A walk through antibody variants against a DUF6036 domain-containing protein

The target is a DUF6036 domain-containing protein from the Terrabacteria group, and the binder is an antibody Fv. Every structure and every change in binding described here comes from computation, and none has been measured.

Target sequence: MDKTPLFAELNDNLANENITLEIICAGGFVLEYYNLRGTQDVDAFYTENEKIRNIIQQVGEKYNANEPDELWLNNSVANMNRIPPRKICTPVFQFSHLTVLMPPLDYILGMKLESGRERDKHDSAEIIRRLKLIRGYRPKSV

Starting design: VH: QVQLVQSGAEVKKPGASVKVSCKAFGYDLTSVQIHWVRQAPGQGLEWVGWINLGSGYIRYAQKFQGRVTMTRDTSISTAYMELSRLRSDDTAVYYCARQGKKFTVGLDSWGQGTMVTVSS VL: DIQMTQSPSSVSASVGDRVTIACQASQYVYKLLNWYQQRPGKAPQLLIYAADKLQSGVPSRFSGSGSGTDFTLTINSLQPEDFATYYCQQTYGSSFTFGGGTKLEIK

Modelled complex:
């Protein structure tokens, strides 16, 4: 699903509060961006406070995108000690108050291989297949 | 599939209030978003607001701010719209409608409508 | 609020004709635009969502296009059941405003 309008509205609400926010995408949303699979939410690395959380919630309510226990944009599974370096990420949205960065697939592959979860094994196989199709790319360890 | 069944027609005098109900039938309804839309006789559609049945979050159209109250009772999967200080130009059919889930935007299920007549 | 302007306000056409209905938003709404059909005495029904996506069960003779501020609904090969009123609705703004409607009448 195209989430561009949610990010645009998130930016508008951040601007109204004079808050800037940078997020680095993670999890299934990275796979959706690269057309590997869809996802129900946007997992990302970002520092939140109560005001940012309320803005995210209000945007999600409008689009019926929140779950009872999880917002459409969340950092609940993001390990802040593993934040991808900004310089390896691609900016996919650069609004006035919101910047959305996308890490490369090989970085995400490294994270998923280290996790060892069954879901992550399936995702890793799809990422490896995609990277081989691009240029015989070799995954890098993290 | 979701079915929406509304309360019956109402006749009110100017200055009164009306409360219309919208009961949702189907599957798990804890995250159902209900919109209210009205249509005066011979006129177009006018959005009144929305309420999420699960969270209770609301948004009202600016025109109705201060006169409309949307509530819900999750135990019976029912949304309510109350409009106060009624005027003759509030005479309309009031619809409830369901918004699609998870970025699938659109009012994809509609109640049968409730005629509210405001006359002296 | 974002204003939605529909044109024409009415159109006369014959079975088999192709009809195009326009909708213009006063602000950028991306692709967050829906089209509804309302037959006399009935509740509206969703035809198109996200500007160009066909709702389940809607005949393929209906199509939508546009992005940003200018949108169209096209009905190819009109059928007798298509004579109704059509509304656009934007869902980007803080209010979910409708266009004024377009009444499609048999010629």
């Amino acid at each position: 699903m195209d989430k561009t309008p949610l990010f645009a509205e998130l930016n508008d609400n951040l601007a109204n509060e004079n808050i800037t926010l940078e997020i680095i995408c993670a999890g299934g949303f990275v796979l959706e961006y690269y057309n590997l699979r869809g996802t129900q939410d946007v997992d990302a690395f970002y520092t939140e406070n109560e005001k940012i959380r309320n803005i995210i919630q209000q945007v999600g309510e409008k689009y019926n995108a929140n779950e009872p226990d999880e917002l459409w944009l969340n950092n609940s599974v993001a390990n802040m000690n593993r934040i991808p370096p900004r310089k390896i990420c691609t900016p996919v949205f650069q609004f006035s108050h919101l910047t959305v960065l996308m890490p490369p697939l090989d970085y995400i592959l490294g994270m998923k291989l280290e996790s060892g979860r069954e879901r992550d094994k399936h995702d890793s196989a799809e990422i490896i297949r995609r990277l081989k199709l691009i240029r015989g790319y070799r995954p890098k360890s993290v | 599939q979701v079915q929406l069944v509304q309360s019956g027609a109402e006749v009110k005098k100017p200055g009164a209030s009306v409360k219309v109900s919208c009961k949702a039938f189907g599957y798990d309804l804890t995250s159902v978003q209900i919109h209210w839309v009205r249509q005066a006789p011979g006129q177009g559609l006018e959005w009144v607001g929305w309420i999420n049945l699960g969270s209770g979050y609301i948004r009202y159209a600016q025109k109705f701010q201060g006169r409309v109250t949307m509530t819900r009772d999750t135990s019976i999967s029912t949304a309510y719209m109350e409009l106060s200080r009624l005027r003759s130009d509030d005479t309309a059919v009031y619809y409830c409608a369901r918004q699609g889930k998870k970025f699938t935007v659109g009012l994809d299920s509609w109640g049968q409508g409730t005629m509210v007549t405001v006359s002296s | 609020d974002i204003q939605m302007t529909q044109s024409p306000s009415s159109v006369s056409a014959s079975v088999g004709d192709r009809v195009t209905i326009a909708c213009q938003a006063s602000q950028y709404v991306y692709k967050l635009l829906n089209w509804y059909q309302q037959r006399p005495g009935k509740a509206p029904q969703l035809l198109i969502y996200a500007a160009d996506k066909l709702q389940s069960g809607v005949p393929s003779r209906f199509s939508g296009s546009g992005s940003g501020t200018d949108f169209t609904l096209t009905i190819n090969s009109l059928q007798p059941e298509d004579f109704a009123t059509y509304y656009c609705q934007q869902t980007y703004g803080s209010s979910f405003t409708f266009g004024g409607g377009t009444k499609l009448e048999i010629k």

Binder residues are marked HC for the heavy chain or LC for the light chain, and unmarked residues belong to the target. Numbering runs sequentially along each chain and follows no antibody scheme.

The starting design sits across two helical stretches of the target and the neighboring loops. On one helix, HC Trp50 and HC Tyr57 lie against Glu61, while HC Gln99 and the LC CDR3 backbone form hydrogen bonds with Lys62. In the loop that follows, HC Ser31 and HC Asn52 bond to Asn64, and HC Lys102 makes a salt bridge with Glu67. Near the target's N-terminus, HC Phe103 nestles among Met1, Lys3 and Leu6, and LC Tyr30, LC Leu32 and LC Tyr92 line the helix from Thr4 to Asp12. Each mutant is made from and compared with the working design, meaning the best one so far.

1. LC Thr91Asp is predicted to impair binding severely. This CDR3 threonine only grazes target Lys62, and the mutant cannot be placed reliably on the target. An acid near a lysine may look attractive, but a carboxylate is costly to strip of water unless its partners are well positioned, which may be the problem here. The starting design is kept.

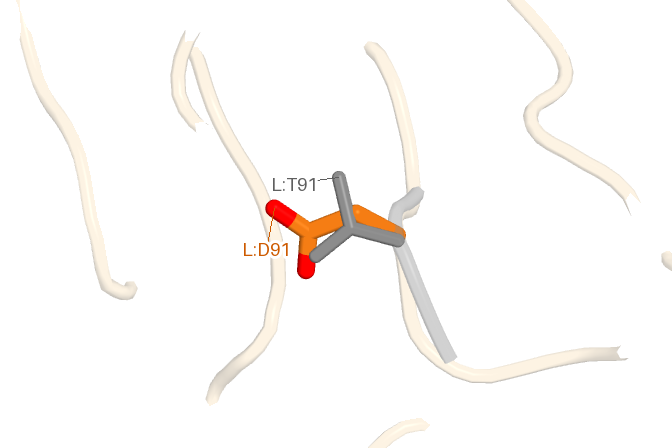
Close-up of LC Thr91Asp, with the old side chain gray and the new one orange; target residues, blue in these close-ups, are too distant to appear here. Here and below, any dashes link polar atoms that lie close in one sampled model; the text goes by what most predictions agree on, which may be fewer bonds.

2. With HC Asn52Leu, the modelled interaction gets much weaker. The asparagine, in CDR2, hydrogen-bonds to target Asn64. Leucine is similar in size, but its side chain can neither donate nor accept such a bond. The mutant has no trustworthy pose, so the loss of polar pairing is an inferred explanation.

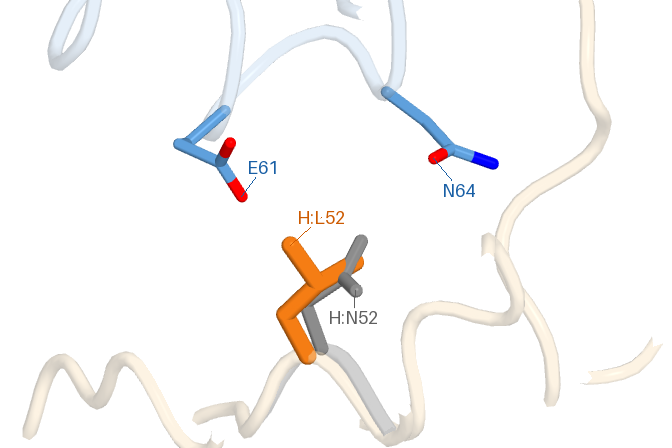
HC Asn52Leu laid onto the earlier design's pose, beside target Glu61 and Asn64.

3. HC Gln33Ser and LC Tyr92Gln together are predicted to impair binding. HC Gln33, in CDR1, bonds to the backbone of target Glu61 and rests against Asn64. LC Tyr92, in CDR3, covers Ala8, bonds to Asp12 and uses its backbone to bond to Lys62. The new contacts are uncertain. Serine may be too short to reach, and glutamine lacks the broad face of a ring, but the two effects cannot be separated.

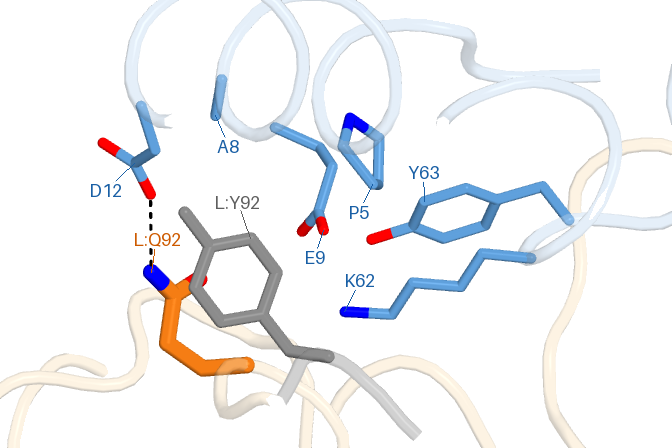
LC Tyr92Gln with target Pro5, Ala8, Glu9, Asp12, Lys62 and Tyr63.

4. Combining HC Gln33Tyr with HC Phe103Thr makes the modelled interaction far weaker. HC Phe103, in CDR3, ordinarily touches target Met1, Lys3, Leu6 and Ala65, spanning regions far apart in sequence. Threonine would probably leave much of that space empty, while a bulky tyrosine could disturb the bond from HC position 33 to the Glu61 backbone. No dependable pose emerges, and either replacement could be responsible.

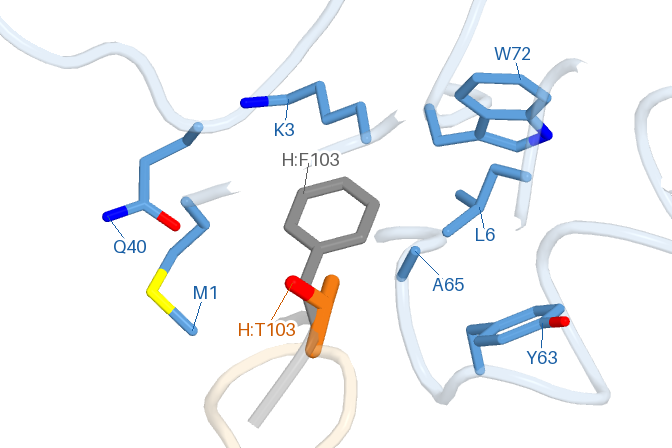
HC Phe103Thr laid onto the earlier design's pose, among target residues including Met1, Lys3, Leu6 and Ala65.

5. On its own, HC Phe103Val is predicted to impair binding. Valine is still hydrophobic, but it has much less reach than the ring lying between target Leu6 and Ala65. Its own contacts cannot be assigned with confidence. The likely lesson is that this site needs size and shape as well as nonpolar character. The starting design remains the working design.

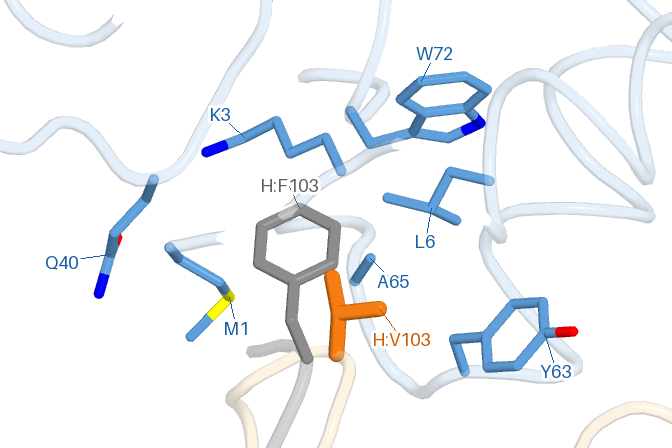
HC Phe103Val surrounded by target Met1, Lys3, Leu6, Gln40, Tyr63, Ala65 and Trp72.

6. HC Gln99Leu is predicted to improve binding. The CDR3 glutamine bonds to the backbone of target Lys62, whereas leucine merely brushes Lys62, Tyr63 and Asn64. These contacts do not explain the gain. Possibly the hydrogen bond fails to repay the cost of taking a polar amide out of water, a cost that leucine avoids. This mutant becomes the working design.

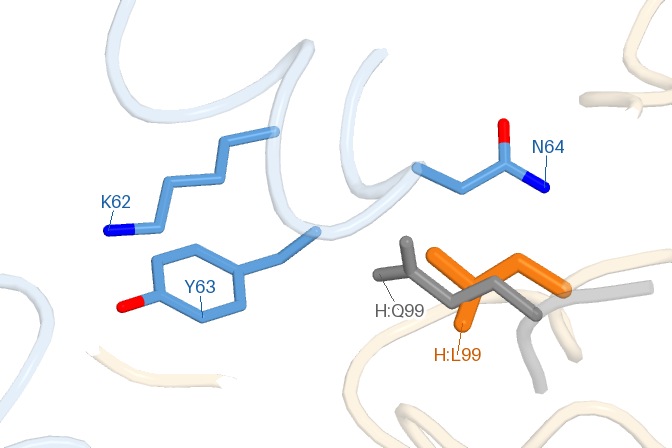
HC Gln99Leu next to target Lys62, Tyr63 and Asn64.

7. HC Tyr57Phe leaves predicted binding essentially unchanged. In this comparison the CDR2 tyrosine lies against target Glu61, and phenylalanine lies against both Gln57 and Glu61. The tyrosine's hydrogen bond to Gln57 appears in some models and not in others, which suggests that the ring matters more than the hydroxyl. The working design keeps tyrosine.

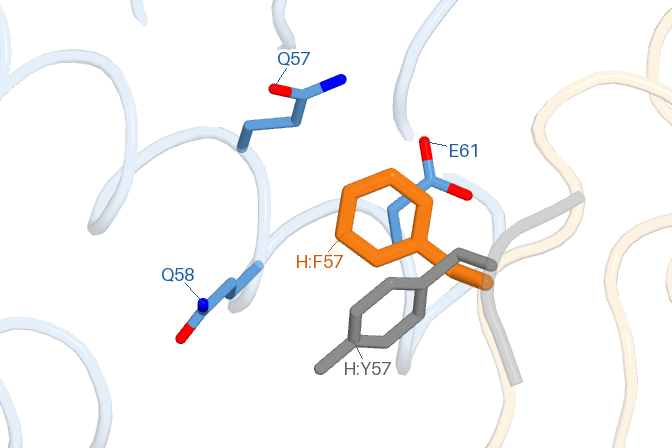
HC Tyr57Phe alongside target Gln57, Gln58 and Glu61.

8. With HC Ser31Arg and LC Leu32Val, each in its chain's CDR1, the modelled interaction gets stronger. Arginine retains the serine's backbone bond to target Asn64 and adds a bond to the Asn66 backbone and a salt bridge with Glu67. Valine stays against Pro5 but gives up the leucine's contact with Tyr63. Elsewhere, HC Gln33 gains a bond to the Lys62 backbone, and LC Tyr30 loses touch with Pro5. The new charge pair is a plausible source of the gain, though the shares of the two replacements are unknown. Both are carried forward.

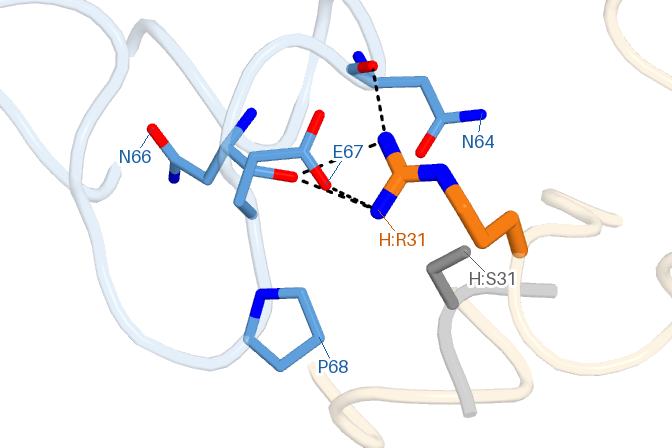
HC Ser31Arg with target Asn64, Asn66, Glu67 and Pro68.

9. The pair HC Arg59Gly and LC Gly93Val is predicted to impair binding greatly. HC Arg59, in CDR2, has only a glancing contact with target Gln58, while the backbone of LC Gly93, in CDR3, bonds to Lys62. The mutant's placement is uncertain. Valine may distort a turn that relies on glycine's freedom, or removing the arginine may loosen the heavy-chain loop. Neither replacement is kept.

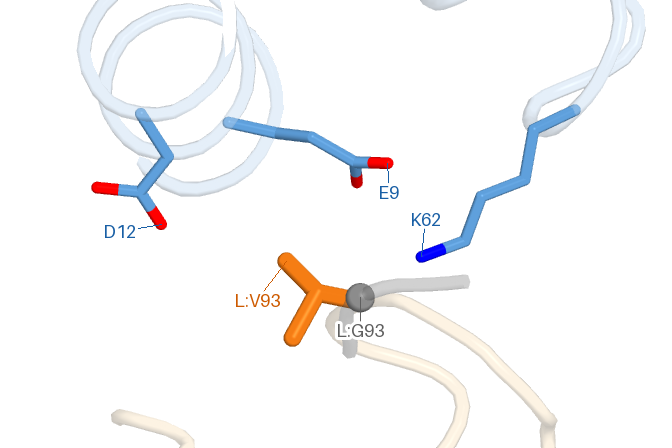
LC Gly93Val laid onto the earlier design's pose, near target Glu9, Asp12 and Lys62.

10. When HC Tyr57Arg joins HC Val105Phe, the modelled interaction gets much weaker. Arginine still lies against target Glu61 but loses the tyrosine's bond and packing with Gln57. In CDR3, phenylalanine extends the valine's contact with Tyr63 to Pro5 and Leu6. The neighbors shift too: HC Leu99 and LC Thr91 gain contacts with Tyr63, HC Gln33 trades its Lys62 bond for contact with Asn64, and HC Asn52 loses its bonds to Glu61. The added packing may come at the expense of the polar network, although neither replacement can be blamed alone.

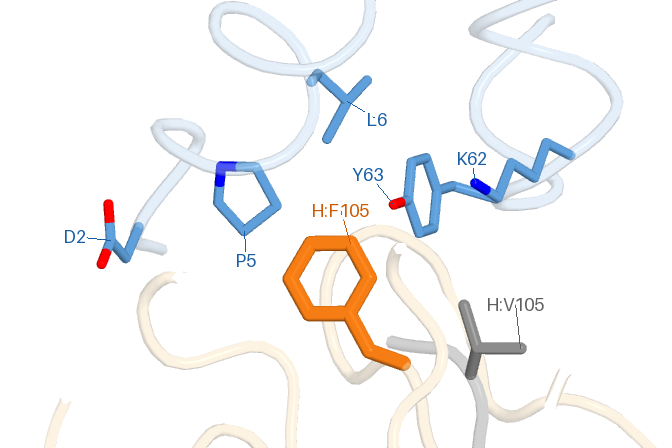
HC Val105Phe among target Asp2, Pro5, Leu6, Lys62 and Tyr63.

11. After LC Lys31Asn, the modelled interaction is about as strong as before. The CDR1 lysine has no consistent target contact, and asparagine only skims Asp2 and Pro5, as might be expected at the rim of an interface. HC Tyr57 loses its bond to Gln57 without evident cost. The lysine stays.

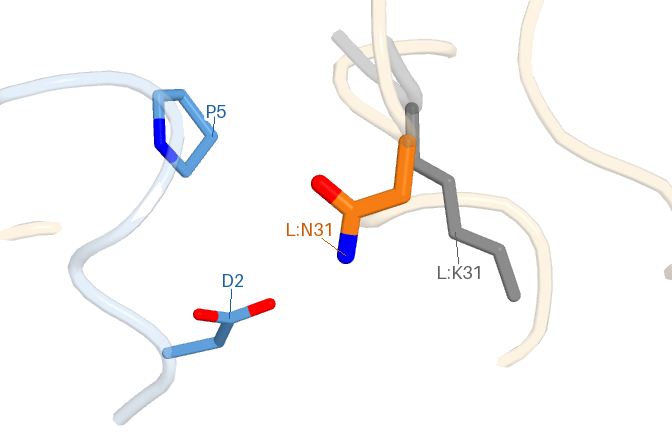
LC Lys31Asn near target Asp2 and Pro5.

12. HC Arg31Asn is predicted to impair binding sharply. Asparagine preserves the bonds to target Asn64 and the Asn66 backbone, and even bonds further to Asn64, but the salt bridge with Glu67 disappears. HC Gln33 and HC Asn52 also lose their bonds to the backbones of Lys62 and Glu61, respectively, and HC Tyr57 no longer rests on Gln57. Neutral hydrogen bonds apparently cannot substitute for the length and charge of arginine, which is retained.

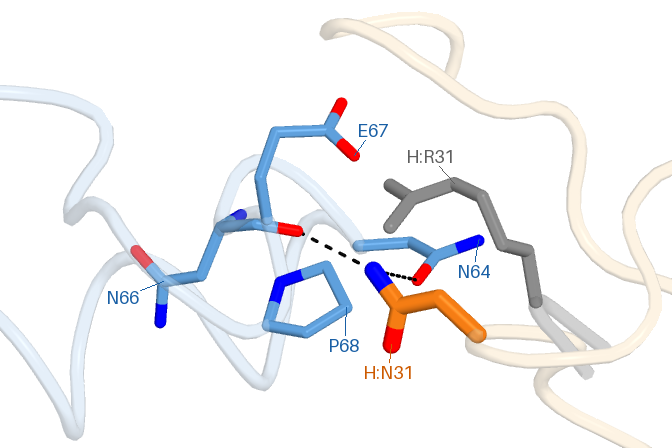
HC Arg31Asn with target Asn64, Asn66, Glu67 and Pro68.

13. LC Thr91Gly makes the modelled interaction stronger. In the working design, this residue bonds to target Lys62 through its backbone, and glycine does the same. Nearby, LC Gly93 gains a backbone bond to Glu9. Removing the side chain probably gives LC CDR3 the room or flexibility to settle against the target's N-terminal helix. The glycine enters the working design.

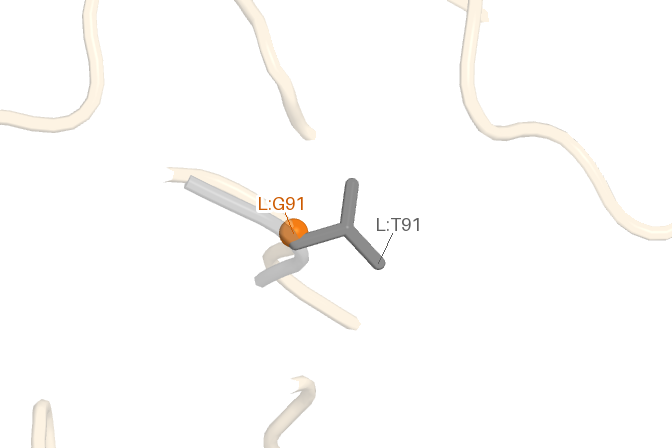
Close-up of LC Thr91Gly, with no target residue near enough to be drawn.

14. LC Val32Tyr is predicted to impair binding by a wide margin. Valine touches target Pro5, and tyrosine reaches both Pro5 and Tyr63, while LC Tyr30 regains contact with Pro5. However, LC Tyr92 loses its bonds to the Ala8 and Glu9 backbones, and HC Thr104 parts from Met1. The original leucine also reaches Tyr63, so the likelier trouble is that the bulky ring displaces its neighbors. Valine remains.

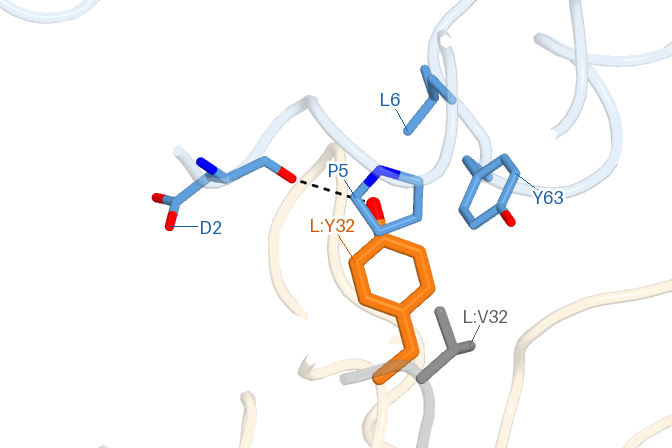
LC Val32Tyr beside target Asp2, Pro5, Leu6 and Tyr63.

15. With LC Gly91His, the modelled interaction becomes far weaker. Glycine's backbone bond to target Lys62 gives way to faint contact with Lys62 and Tyr63. New backbone bonds form from HC Gly100 to Asn64 and from LC Tyr92 to Lys62, but LC Tyr92 again loses its bonds to Ala8 and Glu9, and HC Thr104 leaves Met1. Taken with the aspartate and threonine results, this suggests that LC position 91 has little room for a side chain. Glycine is kept.

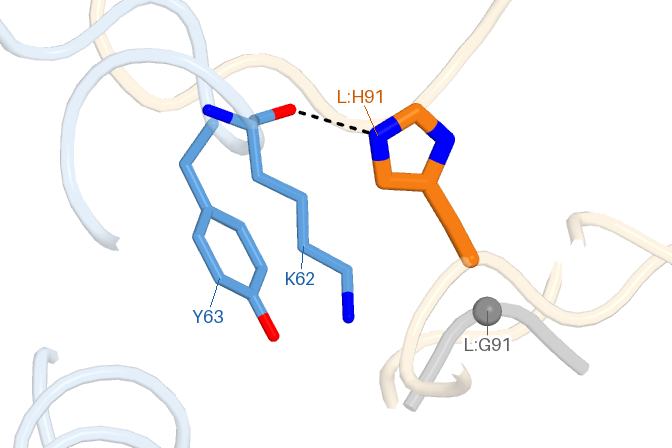
LC Gly91His next to target Lys62 and Tyr63.

The best design overall is mutant 13, which carries HC Ser31Arg, HC Gln99Leu, LC Leu32Val and LC Thr91Gly. It is predicted to bind far better than the starting design, and its interface is modelled with confidence.

Final design: VH: QVQLVQSGAEVKKPGASVKVSCKAFGYDLTRVQIHWVRQAPGQGLEWVGWINLGSGYIRYAQKFQGRVTMTRDTSISTAYMELSRLRSDDTAVYYCARLGKKFTVGLDSWGQGTMVTVSS VL: DIQMTQSPSSVSASVGDRVTIACQASQYVYKVLNWYQQRPGKAPQLLIYAADKLQSGVPSRFSGSGSGTDFTLTINSLQPEDFATYYCQQGYGSSFTFGGGTKLEIK

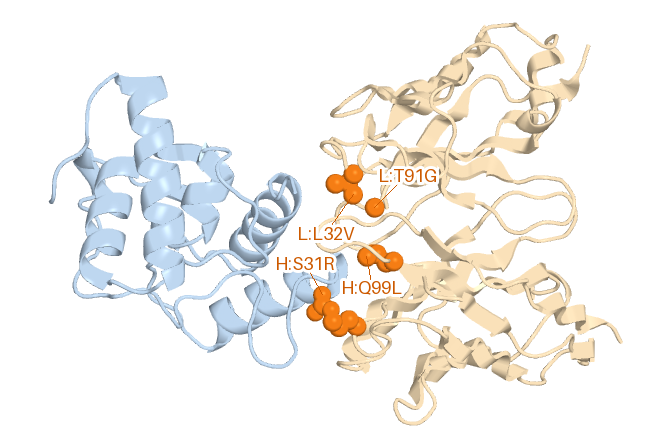
The whole final complex, with the target pale blue, the binder pale orange and the side chains that differ from the start shown as orange spheres.

Along the target's stretch from Gln57 to Glu67, the predictions favor polar partners supported by aromatic rings. A long, positive side chain at HC position 31 joins HC Lys102 in pairing with Glu67. The amides of HC Gln33 and HC Asn52 supply hydrogen bonds around Glu61 and Lys62, flanked by HC Trp50, LC Phe96 and either tyrosine or phenylalanine at HC position 57. At HC position 99, nonpolar leucine is preferred to glutamine.

Toward the target's N-terminus, the predictions favor a large aromatic side chain at HC position 103 and retain tyrosine at LC position 92, though the latter is varied only as part of a pair. Their neighbors are compact in the best design: valine at LC position 32 and HC position 105, and glycine at LC positions 91 and 93, where the backbone does the bonding. The models argue against shrinking HC Phe103, making HC Asn52 nonpolar, removing the charge of HC Arg31, or putting a large ring at LC position 32 or bulk or charge at LC position 91. Extra contact with Pro5 or Tyr63 is not favored when it comes with the loss of hydrogen bonds to the target's helices.